# Substitutions in a nanobody against ribosomal protein bL21

The target was bL21, a protein of the large subunit of the bacterial ribosome.

Target sequence: MFAVIKTGGKQYSVTAGDTITVMALEGAAGDKITFDEVLFVGAEGSAKIGAPLVAGASVTGEIAEQARSPKTLSFKKRRRQNSKRKRGHRQDLTIVRITGIEAGA

Starting nanobody: EVQLVESGGGLVQPGGSLTLSCAASGSTDINIIDAWYRQAPGKKRELVAGIYIYGYTEYMDSVKGRFTISRDNAKNSVYLQMNSLRAEDTAVYYCTAMYSDRYTKEVDTYWGQGTLVTVSS

The two are predicted to dock like this:
């Protein structure tokens, strides 16, 4: 069984046991979380496509780590006026281990 | 990055057949879902048929037994065989594809520009 979830403005394809890195979520390592924006659920012999969401579907996970993105490689244009305040172009991220997928009713 | 090009639309008489094709280019990611949607004038876009990474298919009820979705992985192409066409099948048909990054699992969705199918006597 796999699902496509939407979180943090992005979409992810997941199965139980997968690890994904998403936009920062509240919590600490070991915390249980639930993704309720499910766009698609596929299982052997059946599939549900959301319109836009699959009603009643959810994906469960466990926070593995709170982290920061790798530094973004980008060019800064000369019109930047305060470059000495550059704190890095990294985003706070959450590493999640997917534990289960609940198909909607 | 991914480009989807539909072809095969046109004018056909009721009871006739058409084959729509959707060729994909420009991706190194994993294609997990392909689908055909259609939109008739004044109506909402609706799912017609989908095919999933493990070969499972889904059809809207009104096209079951008449339409067949298939995929040729070697040609990176998806087809919609439309048989026993009816006036209510008249619409712009859009192919869509979801691609997953192998490592991040991030999914991107792409749409073709559409191909017109007109069923008229």

The site lay mostly on β-strands. It took in the stretch from Lys10 to Ser13, a hydrophobic surface including Phe2, Val4, Leu39, Phe40, Ala47 and Ile49, and the loop at Glu44 and Gly45. In the starting design, the binder's CDR3 paired backbone to backbone with target Gln11 and Ser13, while CDR1, CDR2 and framework Leu47 covered much of the rest. Numbering is sequential along each chain and follows no antibody scheme.

All structures and binding outcomes here were computed, and none has been checked by experiment.

## Tyr56 to His

The Tyr56 to His variant, set against the starting design, was predicted to bind about equally well. In CDR2, the tyrosine had rested on target Glu44 and Gly45, and the smaller histidine ring lay along Gly45, Ser46 and Ala47 instead. One modest patch of contact had apparently been traded for another. The starting design remained the current lead.

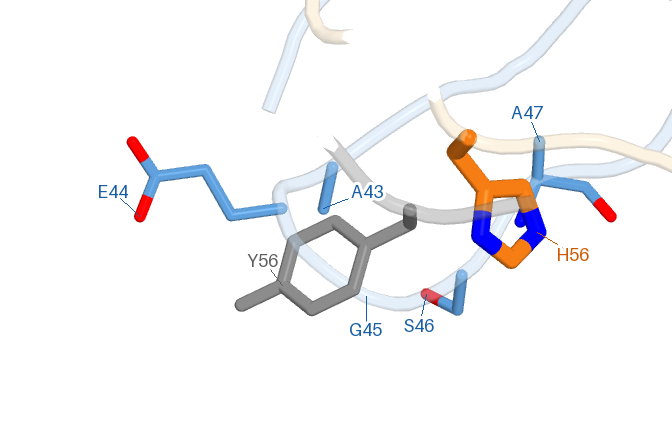
Binder Tyr56 to His beside target Ala43 through Ala47, with the old side chain in gray, the new one in orange and target residues in blue. Dashes in these pictures mark polar contacts in a single prediction; the text counts only contacts that most of the models share.

## Glu58 to Asp

Changing Glu58 to Asp stabilized the modelled complex. The CDR2 glutamate had only grazed target Ala47, Lys48 and Ile49. Aspartate, one methylene shorter, sat against Ala47 and hydrogen bonded to the backbone of Ile49, and binder Ile33 also gained contact with Ile49. The shorter chain probably held the carboxylate at a suitable distance from that backbone, with less flexibility to lose. This variant became the current lead.

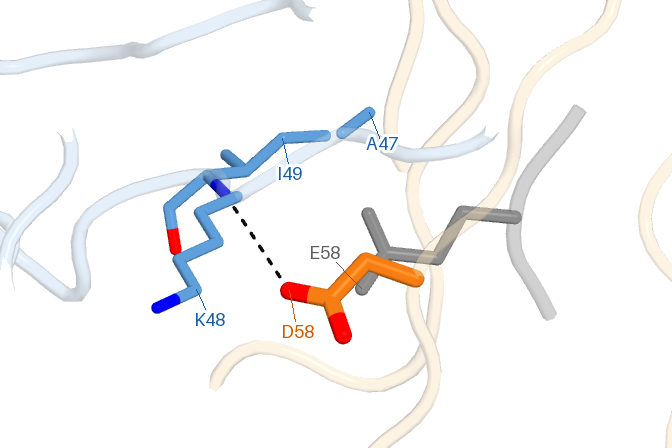
Binder Glu58 to Asp with target Ala47, Lys48 and Ile49.

## Tyr52 to Asp and Ile53 to Tyr

Predictions for Tyr52 to Asp with Ile53 to Tyr suggested much better binding. The tyrosine at CDR2 position 52 had contacted target Phe2, Phe40 and Gly42, whereas aspartate lay against Phe40 and Ala47. Binder Tyr54 now met Phe2, although binder Lys105 lost its backbone hydrogen bond to target Ser13 in this model. Neither residue at position 53 kept a steady hold on the target.

Removing a bulky ring may have let CDR2 settle better, or Tyr53 may have helped shape the loop, but their contributions could not be separated. Both were carried forward.

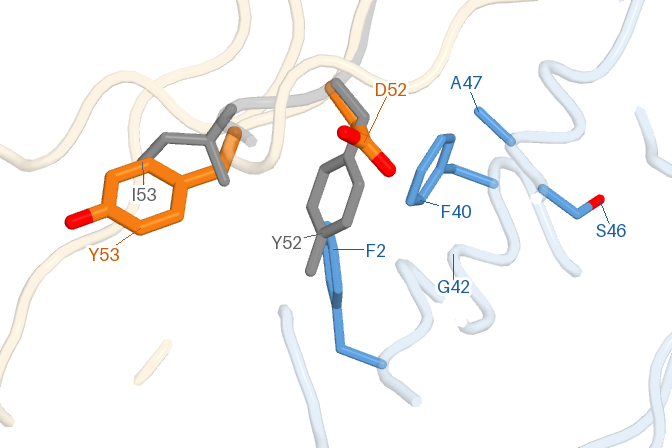
Binder Tyr52 to Asp and Ile53 to Tyr with target Phe2, Phe40, Gly42, Ser46 and Ala47.

## Ile51 to Ala

Ile51 to Ala was computed to be a probable wash. Both side chains at this CDR2 position only brushed target Ile49, so little direct contact was at stake. Binder Met98 picked up target Leu39 without a clear benefit, and the current lead kept Ile51.

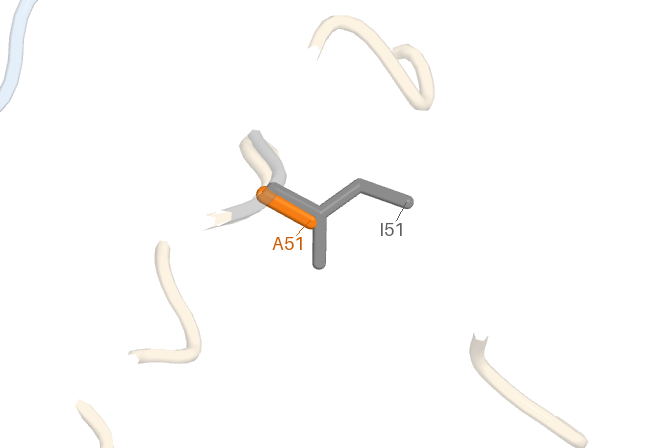
Binder Ile51 to Ala, with no target residue near enough to be drawn.

## Ile33 to Val

The Ile33 to Val variant was a stronger predicted binder than the current lead. Isoleucine in CDR1 had touched target Phe40 and Ile49. Valine kept only Phe40, while binder Met98 gained contact with target Leu39.

Trimming one carbon preserved the branched, hydrophobic character that suits a phenylalanine neighbour, and perhaps eased the fit. The Leu39 contact was unlikely to be the whole explanation, since it had also appeared with Ala51. Val33 joined Asp52, Tyr53 and Asp58 in the current lead.

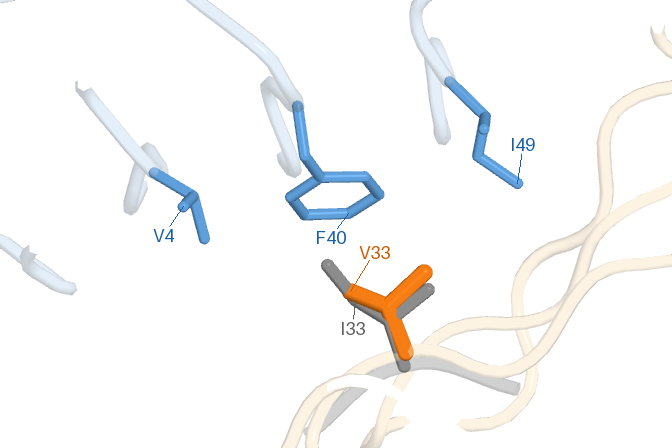
Binder Ile33 to Val with target Val4, Phe40 and Ile49.

## Ser100 to Glu

Ser100 to Glu left the computed stability of the complex about the same. The CDR3 serine had hydrogen bonded to target Ser13, and glutamate did likewise while also leaning on that residue. The extra contact may have been offset by the cost of ordering a longer, charged side chain. Ser100 stayed.

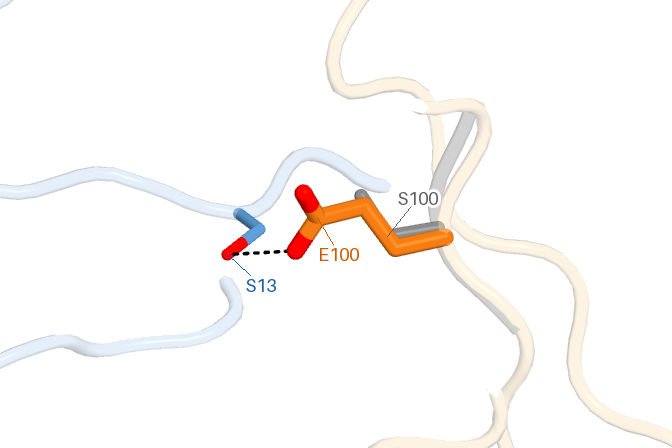
Binder Ser100 to Glu with target Ser13.

## Val33 to Pro and Lys105 to Gly

Modelling Val33 to Pro with Lys105 to Gly pointed to much poorer binding. Proline still met target Phe40, and glycine kept the backbone pairing with Ser13 that Lys105 made in the current lead. However, the lysine's contact with target Ile20 disappeared, as did the hydrogen bond from binder Ser100 to Ser13.

Glycine could have loosened the CDR3 strand, and proline, which is rigid and has no backbone NH, could have strained CDR1. Either might have caused the decline, and neither was kept.

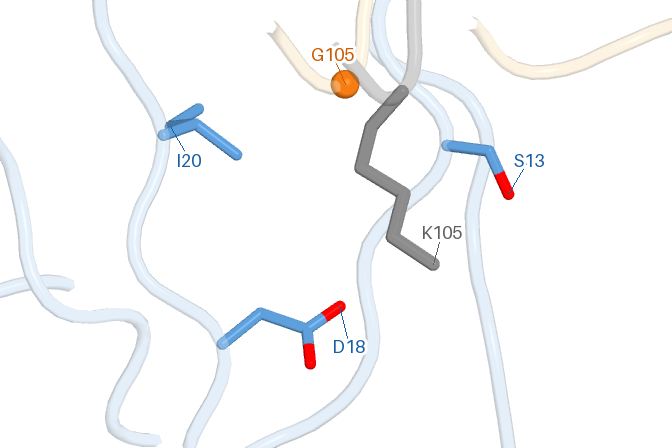
Binder Lys105 to Gly with target Ser13, Asp18 and Ile20.

## Met98 to Tyr

Met98 to Tyr came out as a probable impairment of predicted binding. The CDR3 methionine had nestled against target Val4 and Leu39, but tyrosine found no lasting contact. A flexible, nonpolar chain presumably fitted this aliphatic patch where a rigid ring could not. Binder Asp58 gained packing against target Ile49, which did not make up the difference, so Met98 was retained.

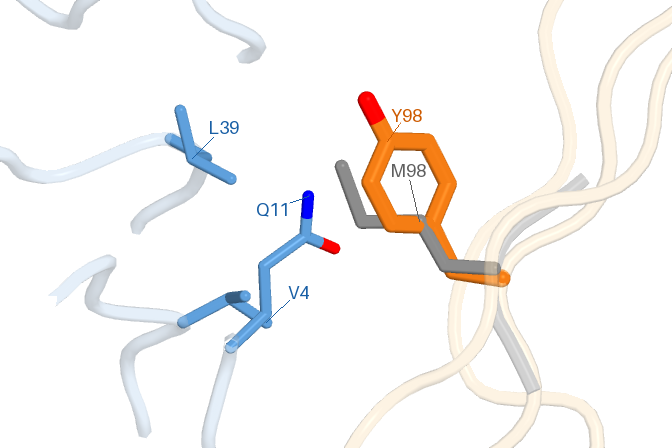
Binder Met98 to Tyr with target Val4, Gln11 and Leu39.

## Asp58 to Leu

Compared with the current lead, the Asp58 to Leu variant was expected to bind more weakly. Leucine spread over target Ala47, Lys48 and Ile49, but its side chain could not hydrogen bond to the Ile49 backbone. Binder Val33 and Asp52 gained contact with target Phe2, while Asp52 left Ala47 and Met98 left Leu39. The binder's framework Tyr37 also lost a hydrogen bond to the backbone of target Gly50.

Added hydrophobic contact seemed a poor exchange for a well-placed polar bond, and the substitution was dropped.

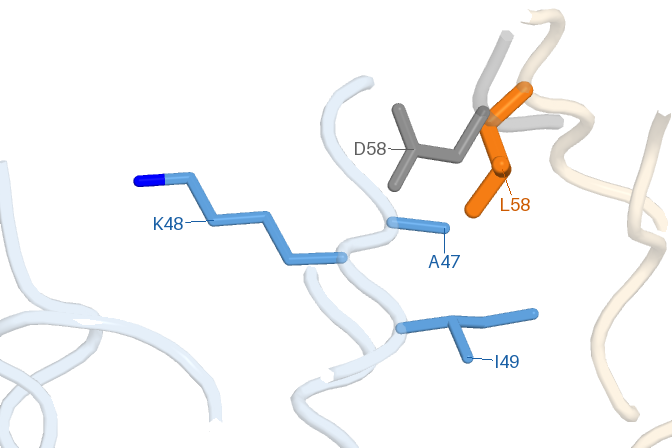
Binder Asp58 to Leu with target Ala47, Lys48 and Ile49.

## Asp58 to Tyr and Lys105 to Asn

Together, Asp58 to Tyr and Lys105 to Asn greatly destabilized the predicted complex. Tyrosine merely skimmed target Ala47 and Ile49, giving up the aspartate's packing and hydrogen bond. Asparagine preserved both the backbone pairing with target Ser13 and the contact with Ile20, and added another hydrogen bond to the Ser13 backbone.

The contacts made position 58 the likelier cause, though neither substitution was tried alone. The current lead was unchanged.

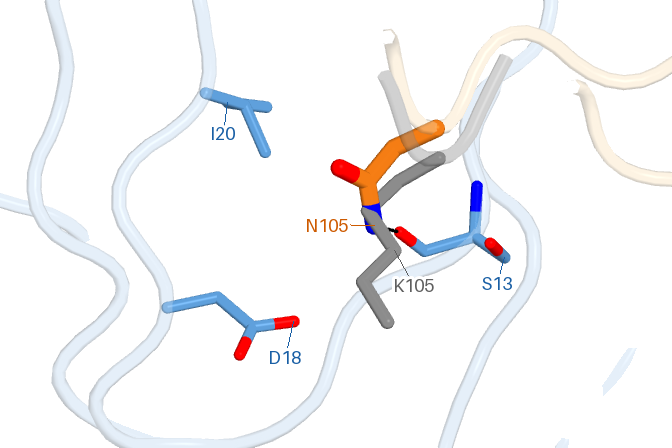
Binder Lys105 to Asn with target Ser13, Asp18 and Ile20.

## Ile32 to Asp and Val33 to Tyr

The calculation for Ile32 to Asp with Val33 to Tyr indicated far poorer binding. Locally, CDR1 made more contact. Ile32 had hardly reached target Phe2, Val4 and Ser13, whereas aspartate met Phe2 and hydrogen bonded to Ser13. Tyr33 touched Ile49 as well as Phe40, and binder Tyr53 reached Phe2.

Elsewhere, binder Tyr37 and Asp58 lost their hydrogen bonds to the target backbone, and Met98 lost target Leu39. A large ring at 33 may have propped the surfaces apart, although placing a charge beside Phe2 could also have been costly. The pair was discarded.

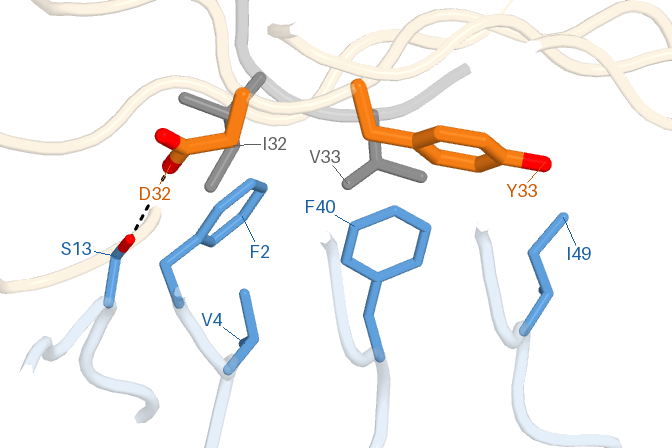
Binder Ile32 to Asp and Val33 to Tyr with target Phe2, Val4, Ser13, Phe40 and Ile49.

## Asp52 to Phe

Asp52 to Phe was predicted to be a major impairment. Where aspartate had touched target Phe40 and Ala47, phenylalanine also reached Phe2, Gly42 and Ile49, and binder Tyr53 gained Phe2. Meanwhile binder Tyr37 lost its bond to target Gly50, Asp58 came off Ala47, and Met98 came off Val4.

An aromatic ring looks a natural match for this hydrophobic surface, but its bulk seemed to displace neighbouring interactions. That reading agreed with the earlier gain when Tyr52 was replaced. Asp52 stayed.

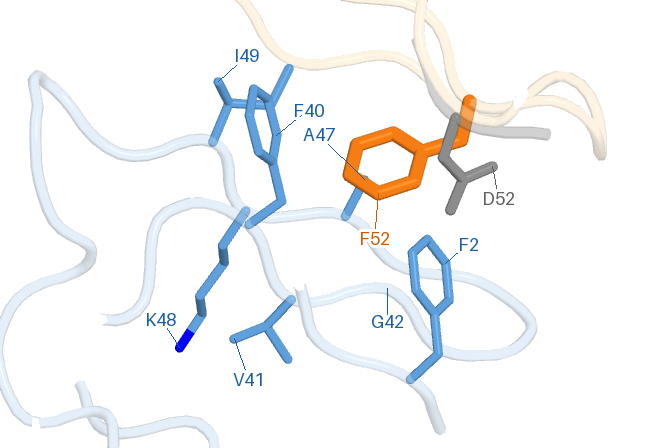
Binder Asp52 to Phe with target Phe2, Phe40 through Gly42, and Ala47 through Ile49.

## Asp58 to Ala

The Asp58 to Ala variant was modelled as a weaker binder than the current lead. Alanine still sat against target Ala47, and the only contact lost was the hydrogen bond to the Ile49 backbone. This was the cleanest evidence that the bond mattered, particularly as glutamate, leucine and tyrosine had all lacked it too. Asp58 was kept.

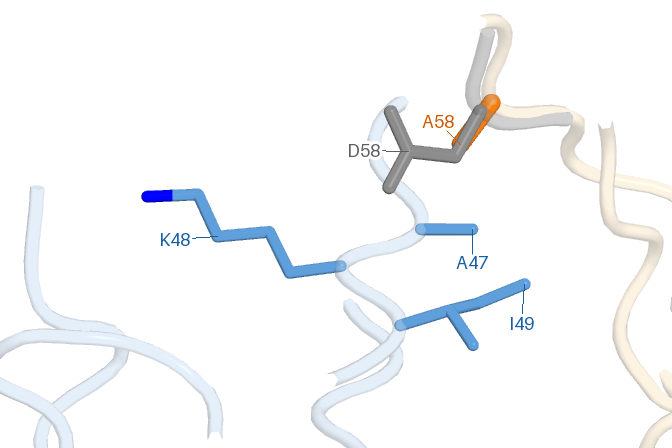
Binder Asp58 to Ala with target Ala47, Lys48 and Ile49.

## Thr57 to Leu

Thr57 to Leu made little difference to the predicted stability of the complex. Either residue at this CDR2 position lay at the fringe of target Ala47. Binder Ala35 and Asp58 gained packing against target Ile49 while Met98 lost Leu39, and these shifts may have cancelled out. The substitution was not adopted.

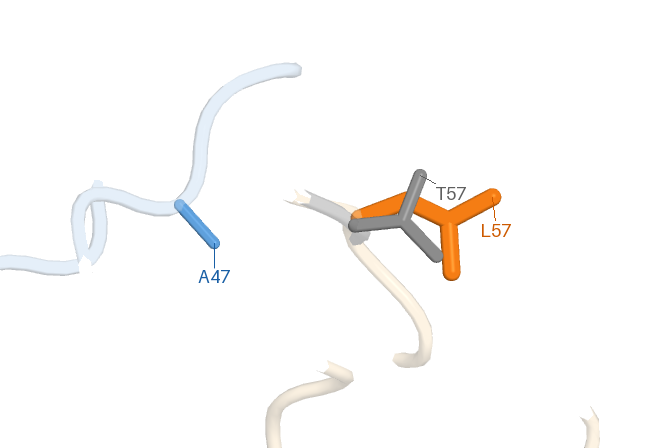
Binder Thr57 to Leu with target Ala47.

## Tyr103 to Arg

Modelling Tyr103 to Arg suggested essentially unchanged binding. Neither side chain at this CDR3 position engaged the target consistently, which probably explains why a positive charge could replace an aromatic ring to so little effect. The current lead kept Tyr103.

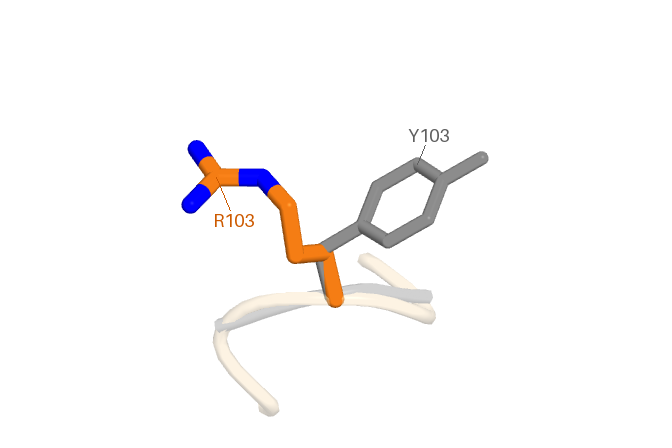
Binder Tyr103 to Arg, with no target residue near enough to be drawn.

## Tyr54 to Ile and Lys105 to Tyr

Tyr54 to Ile with Lys105 to Tyr was a probable setback for computed binding. Isoleucine lost the ring contact with target Phe2. Tyr105 maintained the backbone pairing with Ser13 but did not rest on Ile20 as lysine had, and binder Ser100 lost its bond to Ser13.

New contacts from binder Tyr53 to target Phe2 and from Asp58 to Ile49 apparently fell short of compensating. Since both substituted positions lost packing, neither could be singled out, and both were left as before.

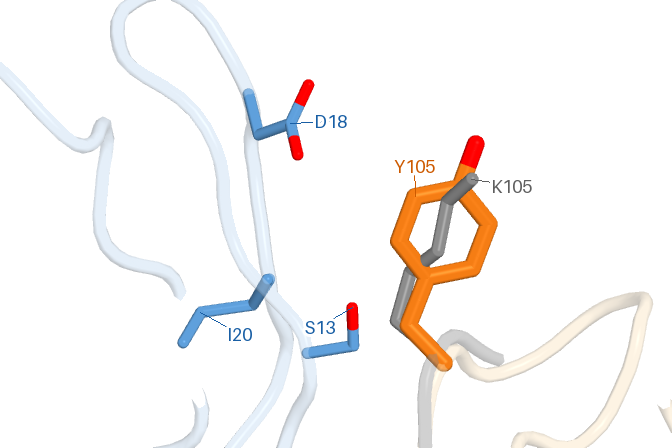
Binder Lys105 to Tyr with target Ser13, Asp18 and Ile20.

## Tyr54 to Arg and Thr109 to Ala

The variant combining Tyr54 to Arg and Thr109 to Ala roughly matched the current lead in predicted binding. Arginine left target Phe2 to binder Tyr53, lay against Gly42 and hydrogen bonded to the backbones of Ala43 and Ser46, a typical role for a guanidinium group.

In CDR3, alanine could not keep the threonine's hydrogen bond to target Gln11. Binder Tyr56 also lost target Glu44, and Ser100 its bond to Ser13. Gains and losses may have balanced, and the pair was not carried forward.

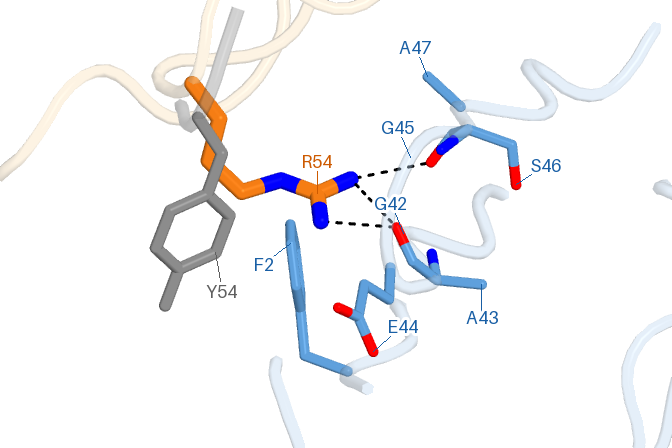
Binder Tyr54 to Arg with target Phe2 and Gly42 through Ala47.

## The final design and what bL21 wants

The best design carried Ile33 to Val, Tyr52 to Asp, Ile53 to Tyr and Glu58 to Asp. It was predicted to bind far better than the start, with a confidently modelled interface.

Final nanobody: EVQLVESGGGLVQPGGSLTLSCAASGSTDINIVDAWYRQAPGKKRELVAGIDYYGYTDYMDSVKGRFTISRDNAKNSVYLQMNSLRAEDTAVYYCTAMYSDRYTKEVDTYWGQGTLVTVSS

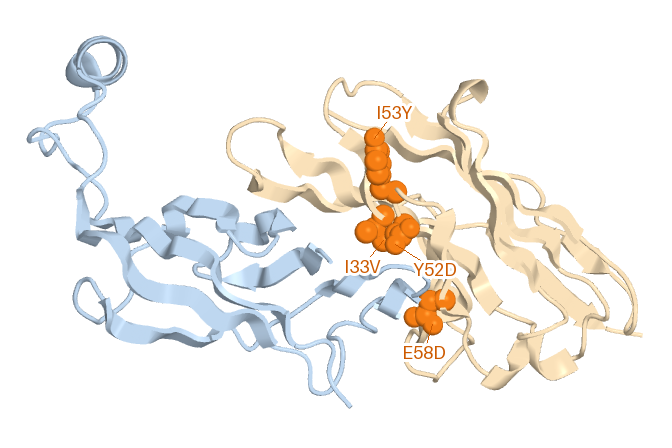
The whole final complex, with the target in pale blue, the binder in pale orange and the side chains that differ from the start as orange spheres.

The predictions favored a CDR3 laid along the target strand, with the backbones of binder Lys105 and Val107 paired to target Ser13 and Gln11. Around that pairing, binder Glu106 formed a salt bridge with target Lys10, Val107 packed against Val4 and Tyr12, and Ser100 and Thr109 supplied hydrogen bonds. A side chain at 105 that reached target Ile20 seemed useful, though this position was only changed in pairs.

On the hydrophobic surface, the models preferred modest size: a small branched residue at binder position 33, compact aspartate at 52 and flexible methionine at 98. Binder Leu47 and Tyr54 covered target Ile49 and Phe2. Position 58 did best with a short hydrogen bond acceptor for the Ile49 backbone, alongside the bond from binder Tyr37 to target Gly50. Binder positions 51, 56, 57, 100 and 103 each tolerated the one substitution tried.

The predictions argued against aromatic rings at 52 and 98 and against replacing Asp58. Less directly, they also disfavored proline or tyrosine at 33 and glycine or tyrosine at 105. Extra local packing did not pay when it came at the expense of the Tyr37 or Asp58 hydrogen bonds to the target backbone.